The target is an (S)-ureidoglycine aminohydrolase cupin domain-containing protein from Pseudomonadota.

Target sequence: MIKPLMLDKALPELMPIGSVTNLGSVVVEGDPQASGAMIHGEPTDNLTCGIFACTKGKFKMTYPFDEMATVHEGSVKLTDIKTGVTVEYHKGDSWFTAKGTEVLWDITGERFVKHYMACINGQISG

Starting antibody Fv, with heavy and light chains each numbered sequentially: VH: QVQLVQSGAEVKKPGASVKVSCKAFGYTDTDYKIHWVRQAPGQGLEWVGWISMDDDETNYAQKFQGRVTMTRDTSISTAYMELSRLRSDDTAVYYCARFRYFFSGFSIWGQGTMVTVSS VL: DIQMTQSPSSVSASVGDRVTIACRASESISFFLNWYQQRPGKAPQLLIYAASLLASGVPSRFSGSGSGTDFTLTINSLQPEDFATYYCQQTISSPVTFGGGTKLEIK

In silico complex, binder last:
């Protein structure tokens, strides 16, 4: 089954997740609030795909999964803590984060939205 | 409006089987799981398992392995739970339920199906 | 399997009282903790998800707190419709498991 994630279409209803600390993040600045929508998967599944939104602020996250993400709305600066490299991503940009990577998130606008696919205990074949 | 509607109450003898249905209304997607939860009279909630409406994958609680079979018919958006070799302690209300969203818990429940097993 | 332990198993209270119900997980479940309200003869209804967030239409007198292994549901200023049974549930790991329930009765 094909489930579209369209950059040019309105978002479905997003459900509150609360503070990013609910997702295991450490807040550095502000009070970033997360919300999202599930396109595929449930909490106990290895593979999940969906929409994540977050409000202004800075937080650190150690990724418990491998993730590919594409910006739908807004911008985010991501710093790989180990390398010190910072890249800013805008609508249509994508990145991959390997499980175990510690990342500093910096959302300077009022709202950031991404499409994501995450895999907790798998390998990406290829 | 999203809802789950279950088949009616059943009375069965020990050793028989029962098949309960759960029909989904108001959904625009098919990539979800239907979870089954039962509740014996005066008792708490007990998870039975789930079926994926996308690909038929199932996951059963160990207690029910070998006695429960979950199936689906996507053409009518319906999940089924069949429990075989019924015992009196299988008397319970059987609920179907699903997540609406990843972190939301079971936000949508069927009305329940009472299954009575009596000799 | 992750065992969920609720306490107390029952509590008697009056309209207007404040009640706190505890739920403990046998291992960390982070914030994957939900609370349900079940009135007699009815299906459970989602009350709180993600440990602390109110489901749609739930009055603000309900609140949840905690993370990891220790969680609480608090009901401020009880109303007559709040007399029901309450269940916690973890959803971080299969199998999904529920607490044993707490019956809230009118004094």
């Amino acid at each position: 089954m094909i489930k579209p994630l369209m950059l040019d279409k309105a978002l479905p209803e997003l459900m509150p997740i609360g503070s990013v600390t609910n997702l295991g993040s450490v807040v550095v600045e502000g009070d970033p609030q997360a919300s999202g929508a599930m396109i595929h998967g449930e909490p106990t599944d290895n593979l999940t795909c969906g929409i994540f939104a977050c409000t202004k602020g800075k937080f650190k996250m150690t990724y418990p999964f491998d993730e590919m993400a594409t910006v739908h709305e807004g911008s985010v600066k991501l710093t790989d803590i180990k390398t010190g490299v910072t890249v800013e991503y805008h609508k249509g940009d994508s990145w991959f984060t390997a499980k175990g990577t510690e990342v500093l998130w910096d959302i300077t606008g009022e709202r950031f939205v991404k499409h994501y696919m995450a895999c907790i205990n798998g390998q990406i074949s290829g | 409006q999203v809802q789950l509607v279950q088949s009616g109450a059943e009375v069965k003898k020990p050793g028989a089987s029962v098949k309960v249905s759960c029909k989904a209304f108001g959904y625009t997607d098919t990539d979800y799981k239907i979870h089954w939860v039962r509740q014996a009279p005066g008792q708490g909630l007990e998870w039975v398992g789930w079926i994926s409406m996308d690909d038929d994958e199932t996951n059963y609680a160990q207690k029910f392995q070998g006695r429960v079979t979950m199936t689906r018919d996507t053409s009518i958006s319906t999940a089924y739970m069949e429990l075989s070799r019924l015992r009196s302690d299988d008397t319970a209300v059987y609920y179907c339920a699903r997540f609406r969203y990843f972190f939301s818990g079971f936000s949508i429940w069927g009305q329940g199906t009472m299954v009575t097993v009596s000799s | 399997d992750i065992q969920m332990t609720q306490s107390p198993s029952s509590v008697s209270a009056s309209v207007g009282d404040r009640v706190t119900i505890a739920c403990r997980a046998s291992e960390s479940i982070s914030f994957f903790l939900n609370w349900y309200q079940q009135r007699p003869g009815k299906a459970p209804q989602l009350l709180i998800y993600a440990a602390s967030l109110l489901a749609s239409g739930v009055p603000s007198r309900f609140s949840g707190s905690g993370s990891g292994t220790d969680f609480t549901l608090t009901i401020n200023s009880l109303q007559p419709e709040d007399f029901a049974t309450y269940y916690c549930q973890q959803t971080i790991s299969s199998p999904v498991t529920f607490g044993g329930g707490t019956k809230l009765e009118i004094k």

All structures and binding effects described here are computed predictions, not measurements.

## Design 1: light 92

What does I to A at light position 92, in CDR-L3, do?

It is predicted to strengthen binding. The isoleucine only grazes target P43 and T44, and the alanine still brushes T44. The larger side chain seems dispensable, though these faint contacts do not explain the gain. This design becomes the parent.

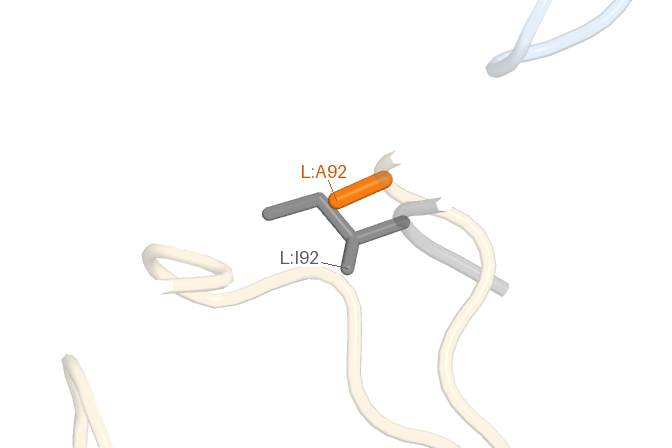
I to A at light position 92, with the old side chain gray and the new one orange; target residues, blue in other close-ups, are too distant to be drawn. These views use one predicted model apiece and draw its polar contacts as dashes; the text counts only contacts that most of the models share.

## Design 2: light 94

How does S to Q at light position 94, in the same loop, fare?

Predicted affinity decreases sharply. The serine lies at the edge of target T44, whereas the glutamine variant cannot be placed reliably on the target. A long polar side chain may fit poorly here. The parent stays.

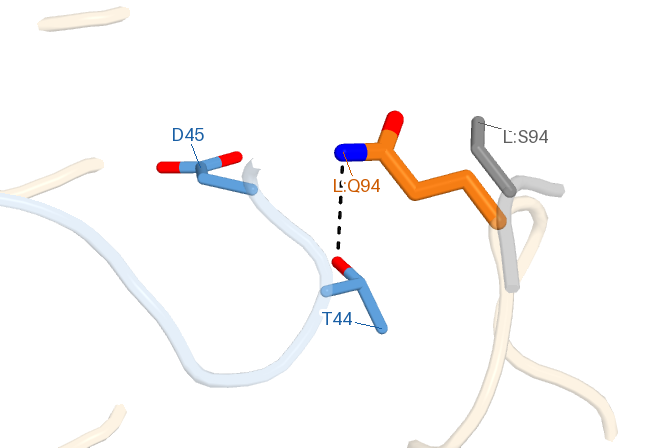
S to Q at light position 94, with target T44 and D45.

## Design 3: heavy 102 and 104, light 30 and 94

What if F to N at heavy position 102 comes with S to L at heavy position 104 and at light positions 30 and 94?

The predicted effect is positive. In CDR-H3, heavy N102 trades the ring's packing against target M38, E42 and P43 for a hydrogen bond to the target E13 backbone. Heavy L104 keeps the serine's contact with target M15 and adds P43. Light L30 and L94 rest on target L23 and T44 respectively, where the serines made little or no contact.

The antibody shifts, bringing light F31 onto target I17 and light L53 onto target M15 and P16, while heavy Y101, heavy F103 and light Y49 give up contacts. Broader nonpolar packing may explain the gain, but no mutation can be credited alone. All four pass into the new parent.

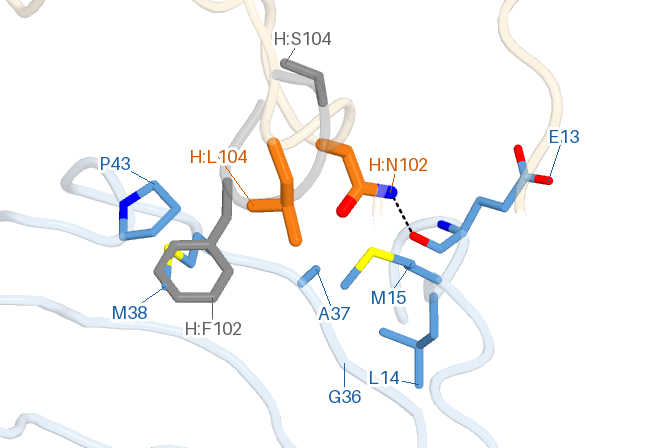
F to N at heavy position 102 and S to L at 104 near target E13, M15, M38 and P43, with the old binder laid onto the new pose.

## Design 4: heavy 101 and 102, light 53 and 91

What follows from Y to K at heavy position 101, N to W at heavy 102, L to I at light 53 and T to Y at light 91?

This is a poorer predicted binder. Heavy W102 lies against target P12, M15 and A37, and light Y91, unlike the loosely engaged threonine, covers target E42 to T44 and hydrogen-bonds to E42. Light I53 swaps target M15 for I17. However, heavy K101 has no stable partner, the bond to target E13 disappears, and heavy L104 and light L30 leave target M15 and L23. These losses may outweigh the new aromatic packing, and the parent is kept.

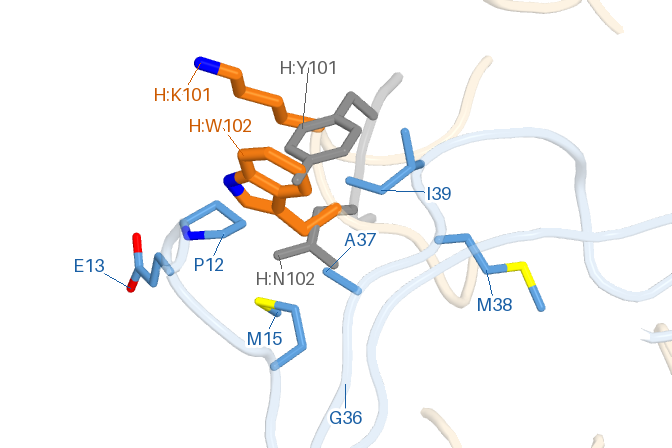
N to W at heavy position 102 and Y to K at 101, near target P12, E13, M15 and A37.

## Design 5: heavy 29, 99 and 104, light 49

How about D to G at heavy position 29, F to Y at heavy 99, L to D at heavy 104 and Y to N at light 49?

Together they are predicted to weaken binding. Heavy Y99 preserves the packing on target E42 and P43, but heavy G29 loses target M1, heavy D104 loses target P43, and light N49, in the framework, only skims target M15. The unmutated heavy D31 also parts from target K3 and H40. Polar replacements plausibly suit the nonpolar methionine and proline poorly. None is retained.

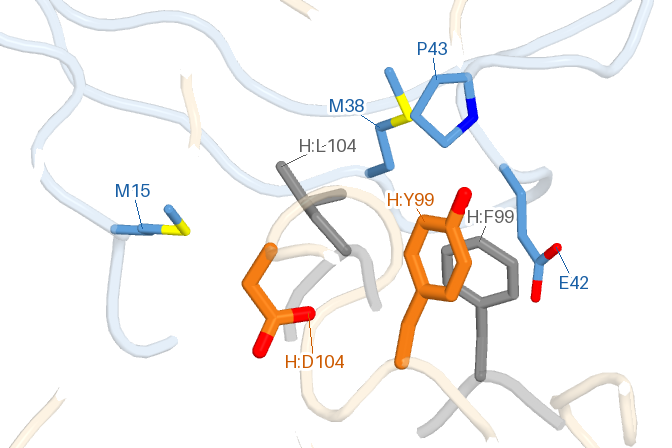
F to Y at heavy position 99 and L to D at 104, with target M15, M38, E42 and P43.

## Design 6: heavy 29 and 104, light 31 and 32

What happens with D to N at heavy position 29, L to Y at heavy 104, F to W at light 31 and F to N at light 32?

The predicted effect is strongly negative. Heavy Y104 and light N32 both lose their predecessors' hold on target P43, and heavy N29 leaves target M1. Light W31 gains a hydrogen bond to the target N22 backbone but abandons M15 and I17. Other backbone bonds form, while heavy D31 loses its bond to target H40. Uncovering the proline may be part of the cost. The parent stands.

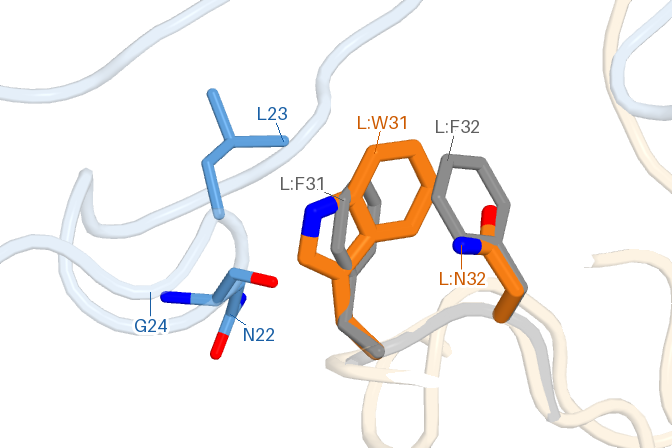
F to W at light position 31 and F to N at 32 beside target N22, L23 and G24, with the old binder laid onto the new pose.

## Design 7: heavy 31

What does D to Y at heavy position 31, in CDR-H1, do alone?

Predicted affinity decreases. The aspartate forms a salt bridge with target K3 and a hydrogen bond with H40. Tyrosine lies against target K3, H40 and G41 but makes neither bond, and the antibody shifts, rearranging contacts elsewhere. Packing seems a poor substitute for the charge pairing, so aspartate stays.

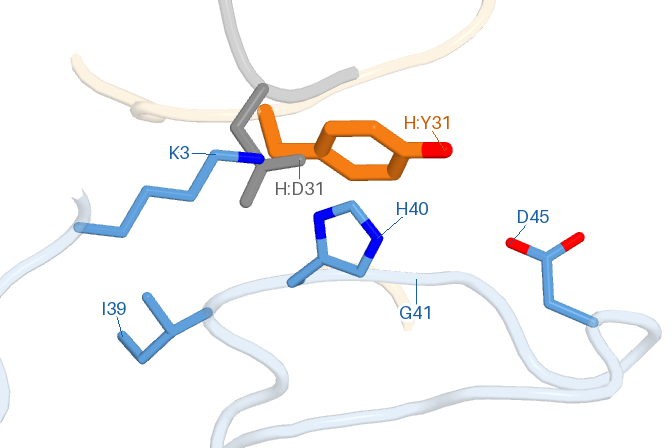
D to Y at heavy position 31 near target K3, H40 and G41, with the old binder laid onto the new pose.

## Design 8: heavy 33

And K to G at heavy position 33, further along CDR-H1?

It is predicted to be highly deleterious. The lysine runs along target E42 and forms a salt bridge with D45; with glycine, no dependable binding arrangement emerges. A positive charge facing this acidic loop probably anchors the antibody, although glycine could also loosen the CDR. Lysine is kept.

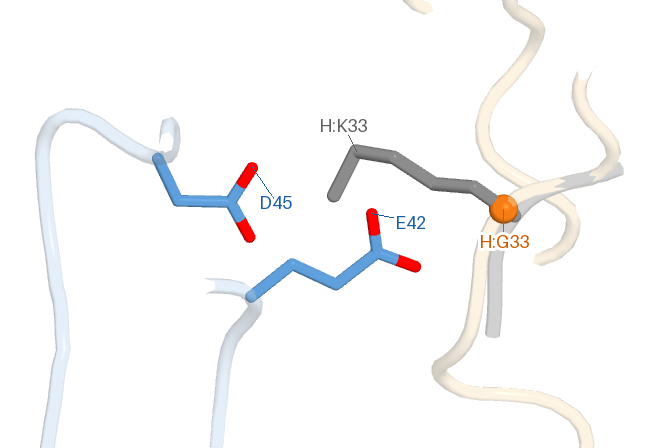
K to G at heavy position 33 with target E42 and D45, the variant laid onto the parent's pose.

## Design 9: heavy 30, 31 and 99, light 49

What comes of T to N at heavy position 30, D to N at heavy 31, F to E at heavy 99 and Y to D at light 49?

The result is a much poorer predicted binder. The antibody sits differently, and none of the new residues holds the target steadily. That removes their links to target K3, H40, M15, E42 and P43, plus a faint touch on M1. In the parent's orientation, heavy E99 would face target E42, so repulsion may contribute. The set is dropped.

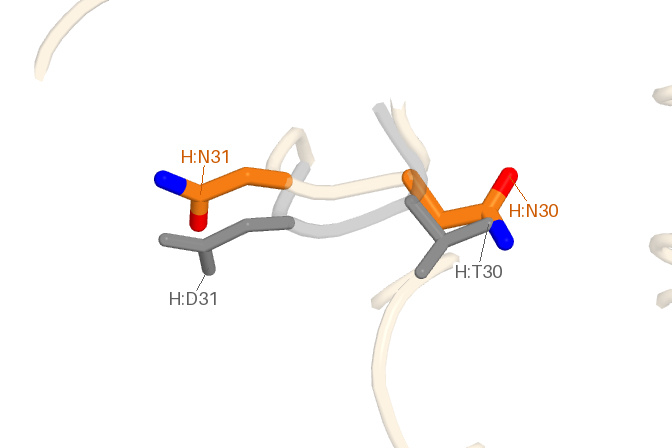
D to N at heavy position 31 and T to N at 30, with the old binder laid onto the new pose and no target residue near enough to draw.

## Design 10: heavy 31, 99 and 102, light 53

How do D to R at heavy position 31, F to N at heavy 99, N to R at heavy 102 and L to I at light 53 combine?

They are predicted to weaken binding greatly. The modelled complex is too uncertain to assign contacts. Judging from the parent, heavy R31 would put a positive charge beside target K3, and heavy N99 would remove the ring covering target E42 and P43. Either could hurt, and the parent is unchanged.

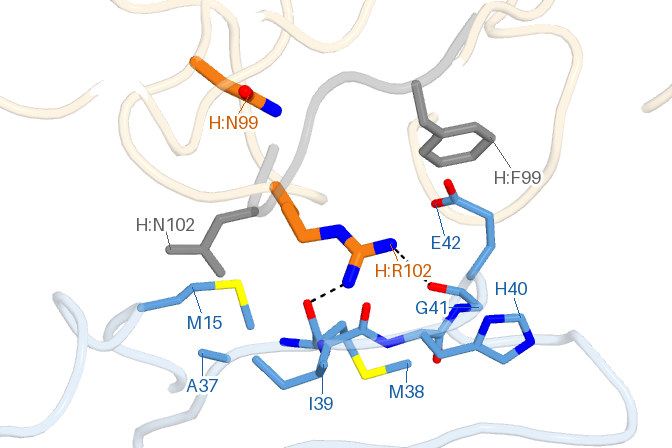
N to R at heavy position 102 and F to N at 99, near target M15, M38 and E42.

## Design 11: heavy 99, light 31, 53 and 94

What about F to N at heavy position 99, with F to S at light 31, L to R at light 53 and L to T at light 94?

Predicted affinity decreases steeply, and the antibody has no trustworthy placement. The original side chains, all hydrophobic, cover target M15 to I17, L23 and E42 to T44. Making them all polar or charged probably strips away too much packing, though their separate effects are unknown. None is carried forward.

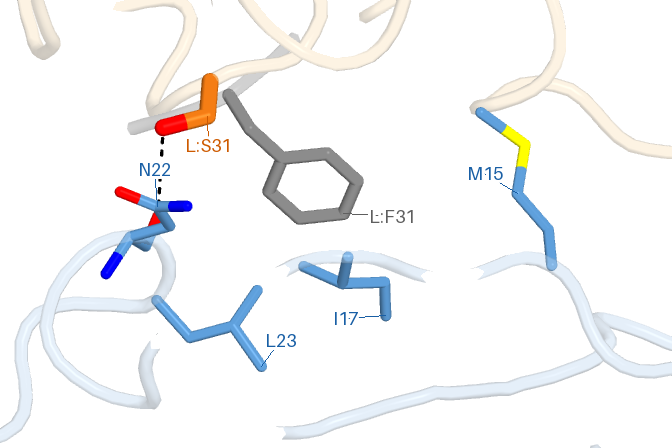
F to S at light position 31, with target M15, I17, N22 and L23.

## Design 12: heavy 31

How does D to L at heavy position 31 compare with the parent?

The predicted effect is negative. Leucine preserves the packing against target M1 and K3, but cannot form the salt bridge to K3 or the hydrogen bond to H40. Since the side chains are roughly alike in shape, this points to the carboxylate as the useful feature. Aspartate remains.

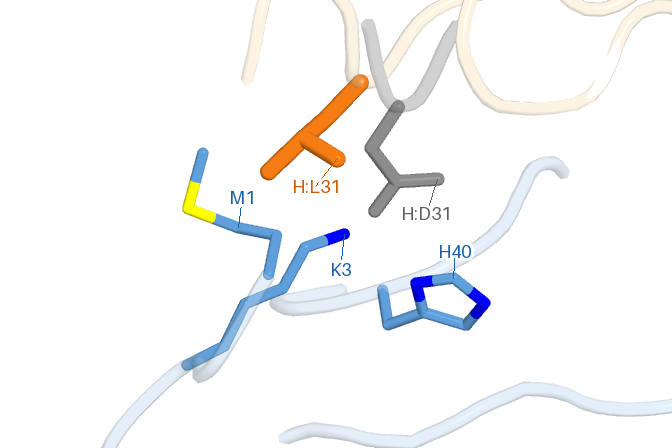
D to L at heavy position 31, with target M1, K3 and H40.

## Design 13: heavy 29, 35 and 102, light 49

What results from D to S at heavy position 29, H to N at heavy 35, N to F at heavy 102 and Y to W at light 49?

The combination is predicted to be severely deleterious, with no reliable structure for the complex. In the parent, heavy H35 and N102 hydrogen-bond to target E42 and the E13 backbone, while heavy D29 and light Y49 meet target M1 and M15. The starting antibody accommodates heavy F102, so the cause may lie in the other mutations or the changed context. The parent stays.

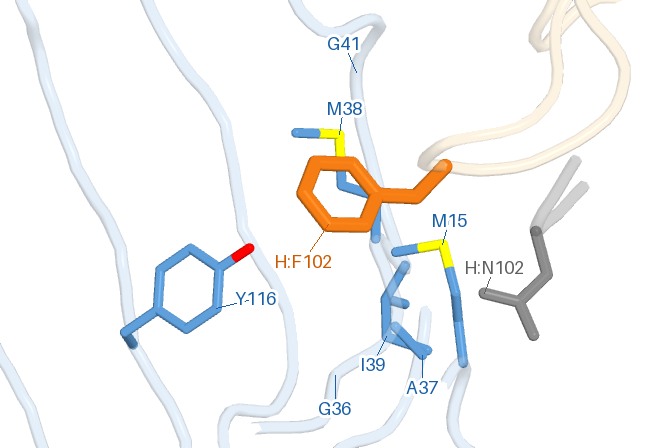
N to F at heavy position 102 near target M15, A37 and M38, the variant laid onto the parent's pose.

## Design 14: heavy 31, light 32, 53 and 94

What is the effect of D to E at heavy position 31, F to M at light 32, L to I at light 53 and L to D at light 94?

They yield a poorer predicted binder. Heavy E31 retains the salt bridge to target K3 but lacks the bond to H40, and light M32 still covers target P43. Light I53 moves from target M15 and P16 to I17, and light D94 scarcely reaches target T44. The antibody shifts, gaining some CDR-H3 contacts but pulling heavy L104 off target P43 and light L30 off target L23. Disturbed geometry may be responsible, and the set is discarded.

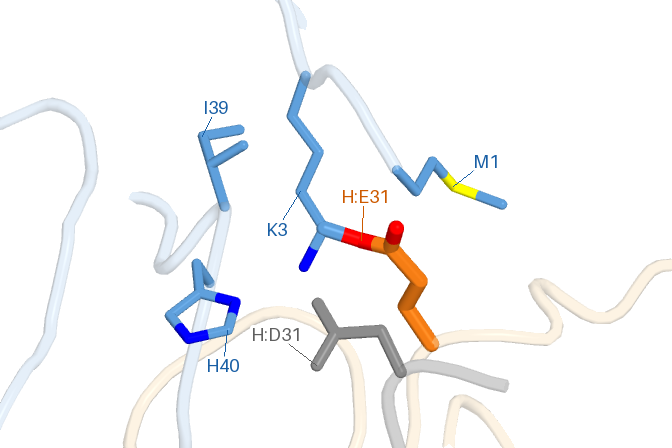
D to E at heavy position 31, with target M1, K3, I39 and H40.

## Design 15: heavy 30

What does T to D at heavy position 30, in CDR-H1, do?

It is predicted to be about neutral. The threonine's glancing contact with target M1 disappears, as does the packing of heavy D29 on that residue. This suggests that the target's first residue contributes little. The parent keeps threonine.

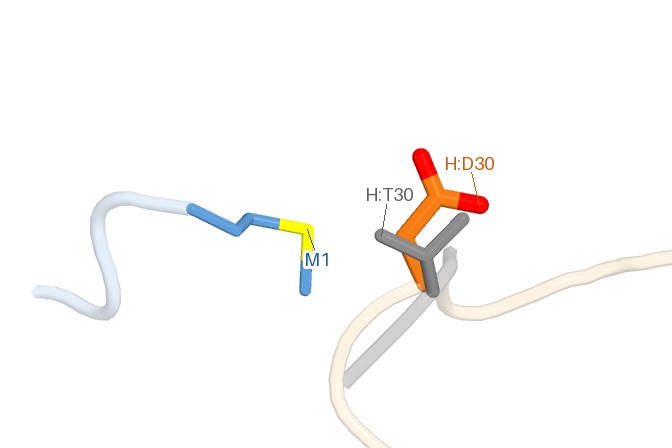
T to D at heavy position 30, with target M1.

## Design 16: light 30

How does L to V at light position 30, in CDR-L1, fare?

It is predicted to weaken binding. Both side chains rest against target L23, so the contacts offer no clear explanation. The shorter valine, branched close to the backbone, may fit less snugly. Leucine is retained.

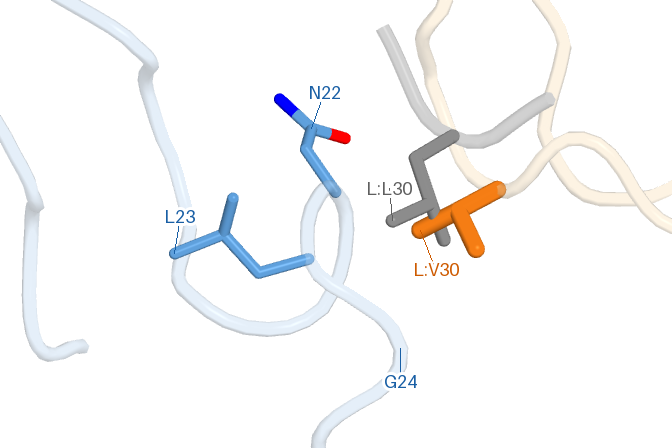
L to V at light position 30, with target N22, L23 and G24.

## Design 17: light 53

What happens with L to N at light position 53, in CDR-L2?

Predicted affinity increases greatly. Leucine lies against target M15 and P16, whereas asparagine hydrogen-bonds to the P16 backbone. Elsewhere, heavy N102 gains a bond to the target M38 backbone, heavy L104 reaches target M38, and light A50 settles on target M15. A short amide can donate a hydrogen bond to proline's backbone carbonyl, which may help seat both chains more closely. The mutation is kept.

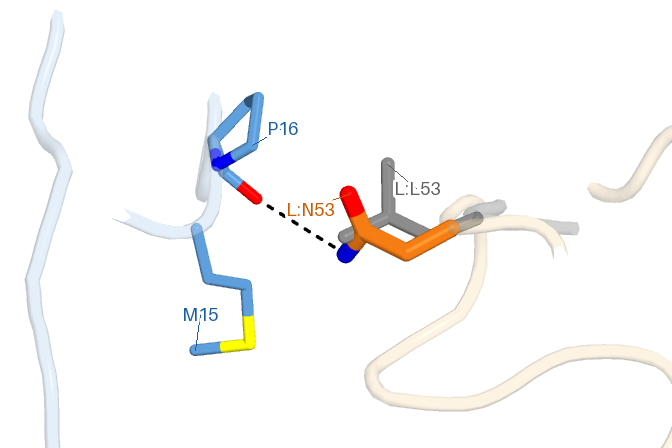
L to N at light position 53, with target M15 and P16.

## What does this target want from a binder?

Design 17 is the best overall, a far better predicted binder than the start, with a confidently modelled interface. It carries heavy N102 and L104 with light L30, N53, A92 and L94.

Its sequence is: VH: QVQLVQSGAEVKKPGASVKVSCKAFGYTDTDYKIHWVRQAPGQGLEWVGWISMDDDETNYAQKFQGRVTMTRDTSISTAYMELSRLRSDDTAVYYCARFRYNFLGFSIWGQGTMVTVSS VL: DIQMTQSPSSVSASVGDRVTIACRASESILFFLNWYQQRPGKAPQLLIYAASNLASGVPSRFSGSGSGTDFTLTINSLQPEDFATYYCQQTASLPVTFGGGTKLEIK

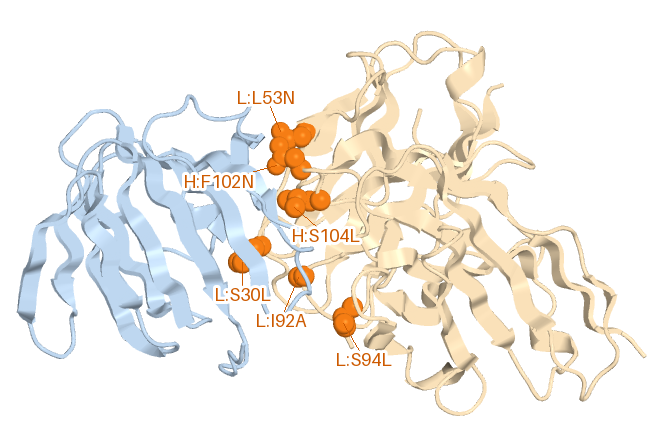
The final complex, with the target pale blue, the binder pale orange and side chains that differ from the start as orange spheres.

In CDR-H1, the predictions favor matched charges and hydrogen bonds: heavy D31 for target K3 and H40, heavy K33 for target D45, and heavy H35 for target E42. Single mutations support the first two.

They also favor hydrophobic cover. Heavy F99, heavy L104 and light F32 surround target P43, while heavy L104 and light Y49 meet target M15. Light L30 and F31 share target L23, and light L94 rests on target T44. Much of this evidence comes from combined mutations, so individual contributions are uncertain. Where target backbone is within reach, asparagine is favored, clearly at light 53 and more tentatively at heavy 102. At light 92, alanine is preferred to isoleucine.

The predictions argue against replacing heavy D31 or K33, shortening light L30, putting glutamine at light 94, or exchanging the rings at heavy 99 and light 31, 32 and 49 for small polar or acidic side chains. Larger aromatics can add contacts yet still accompany a lower predicted affinity when existing bonds are lost.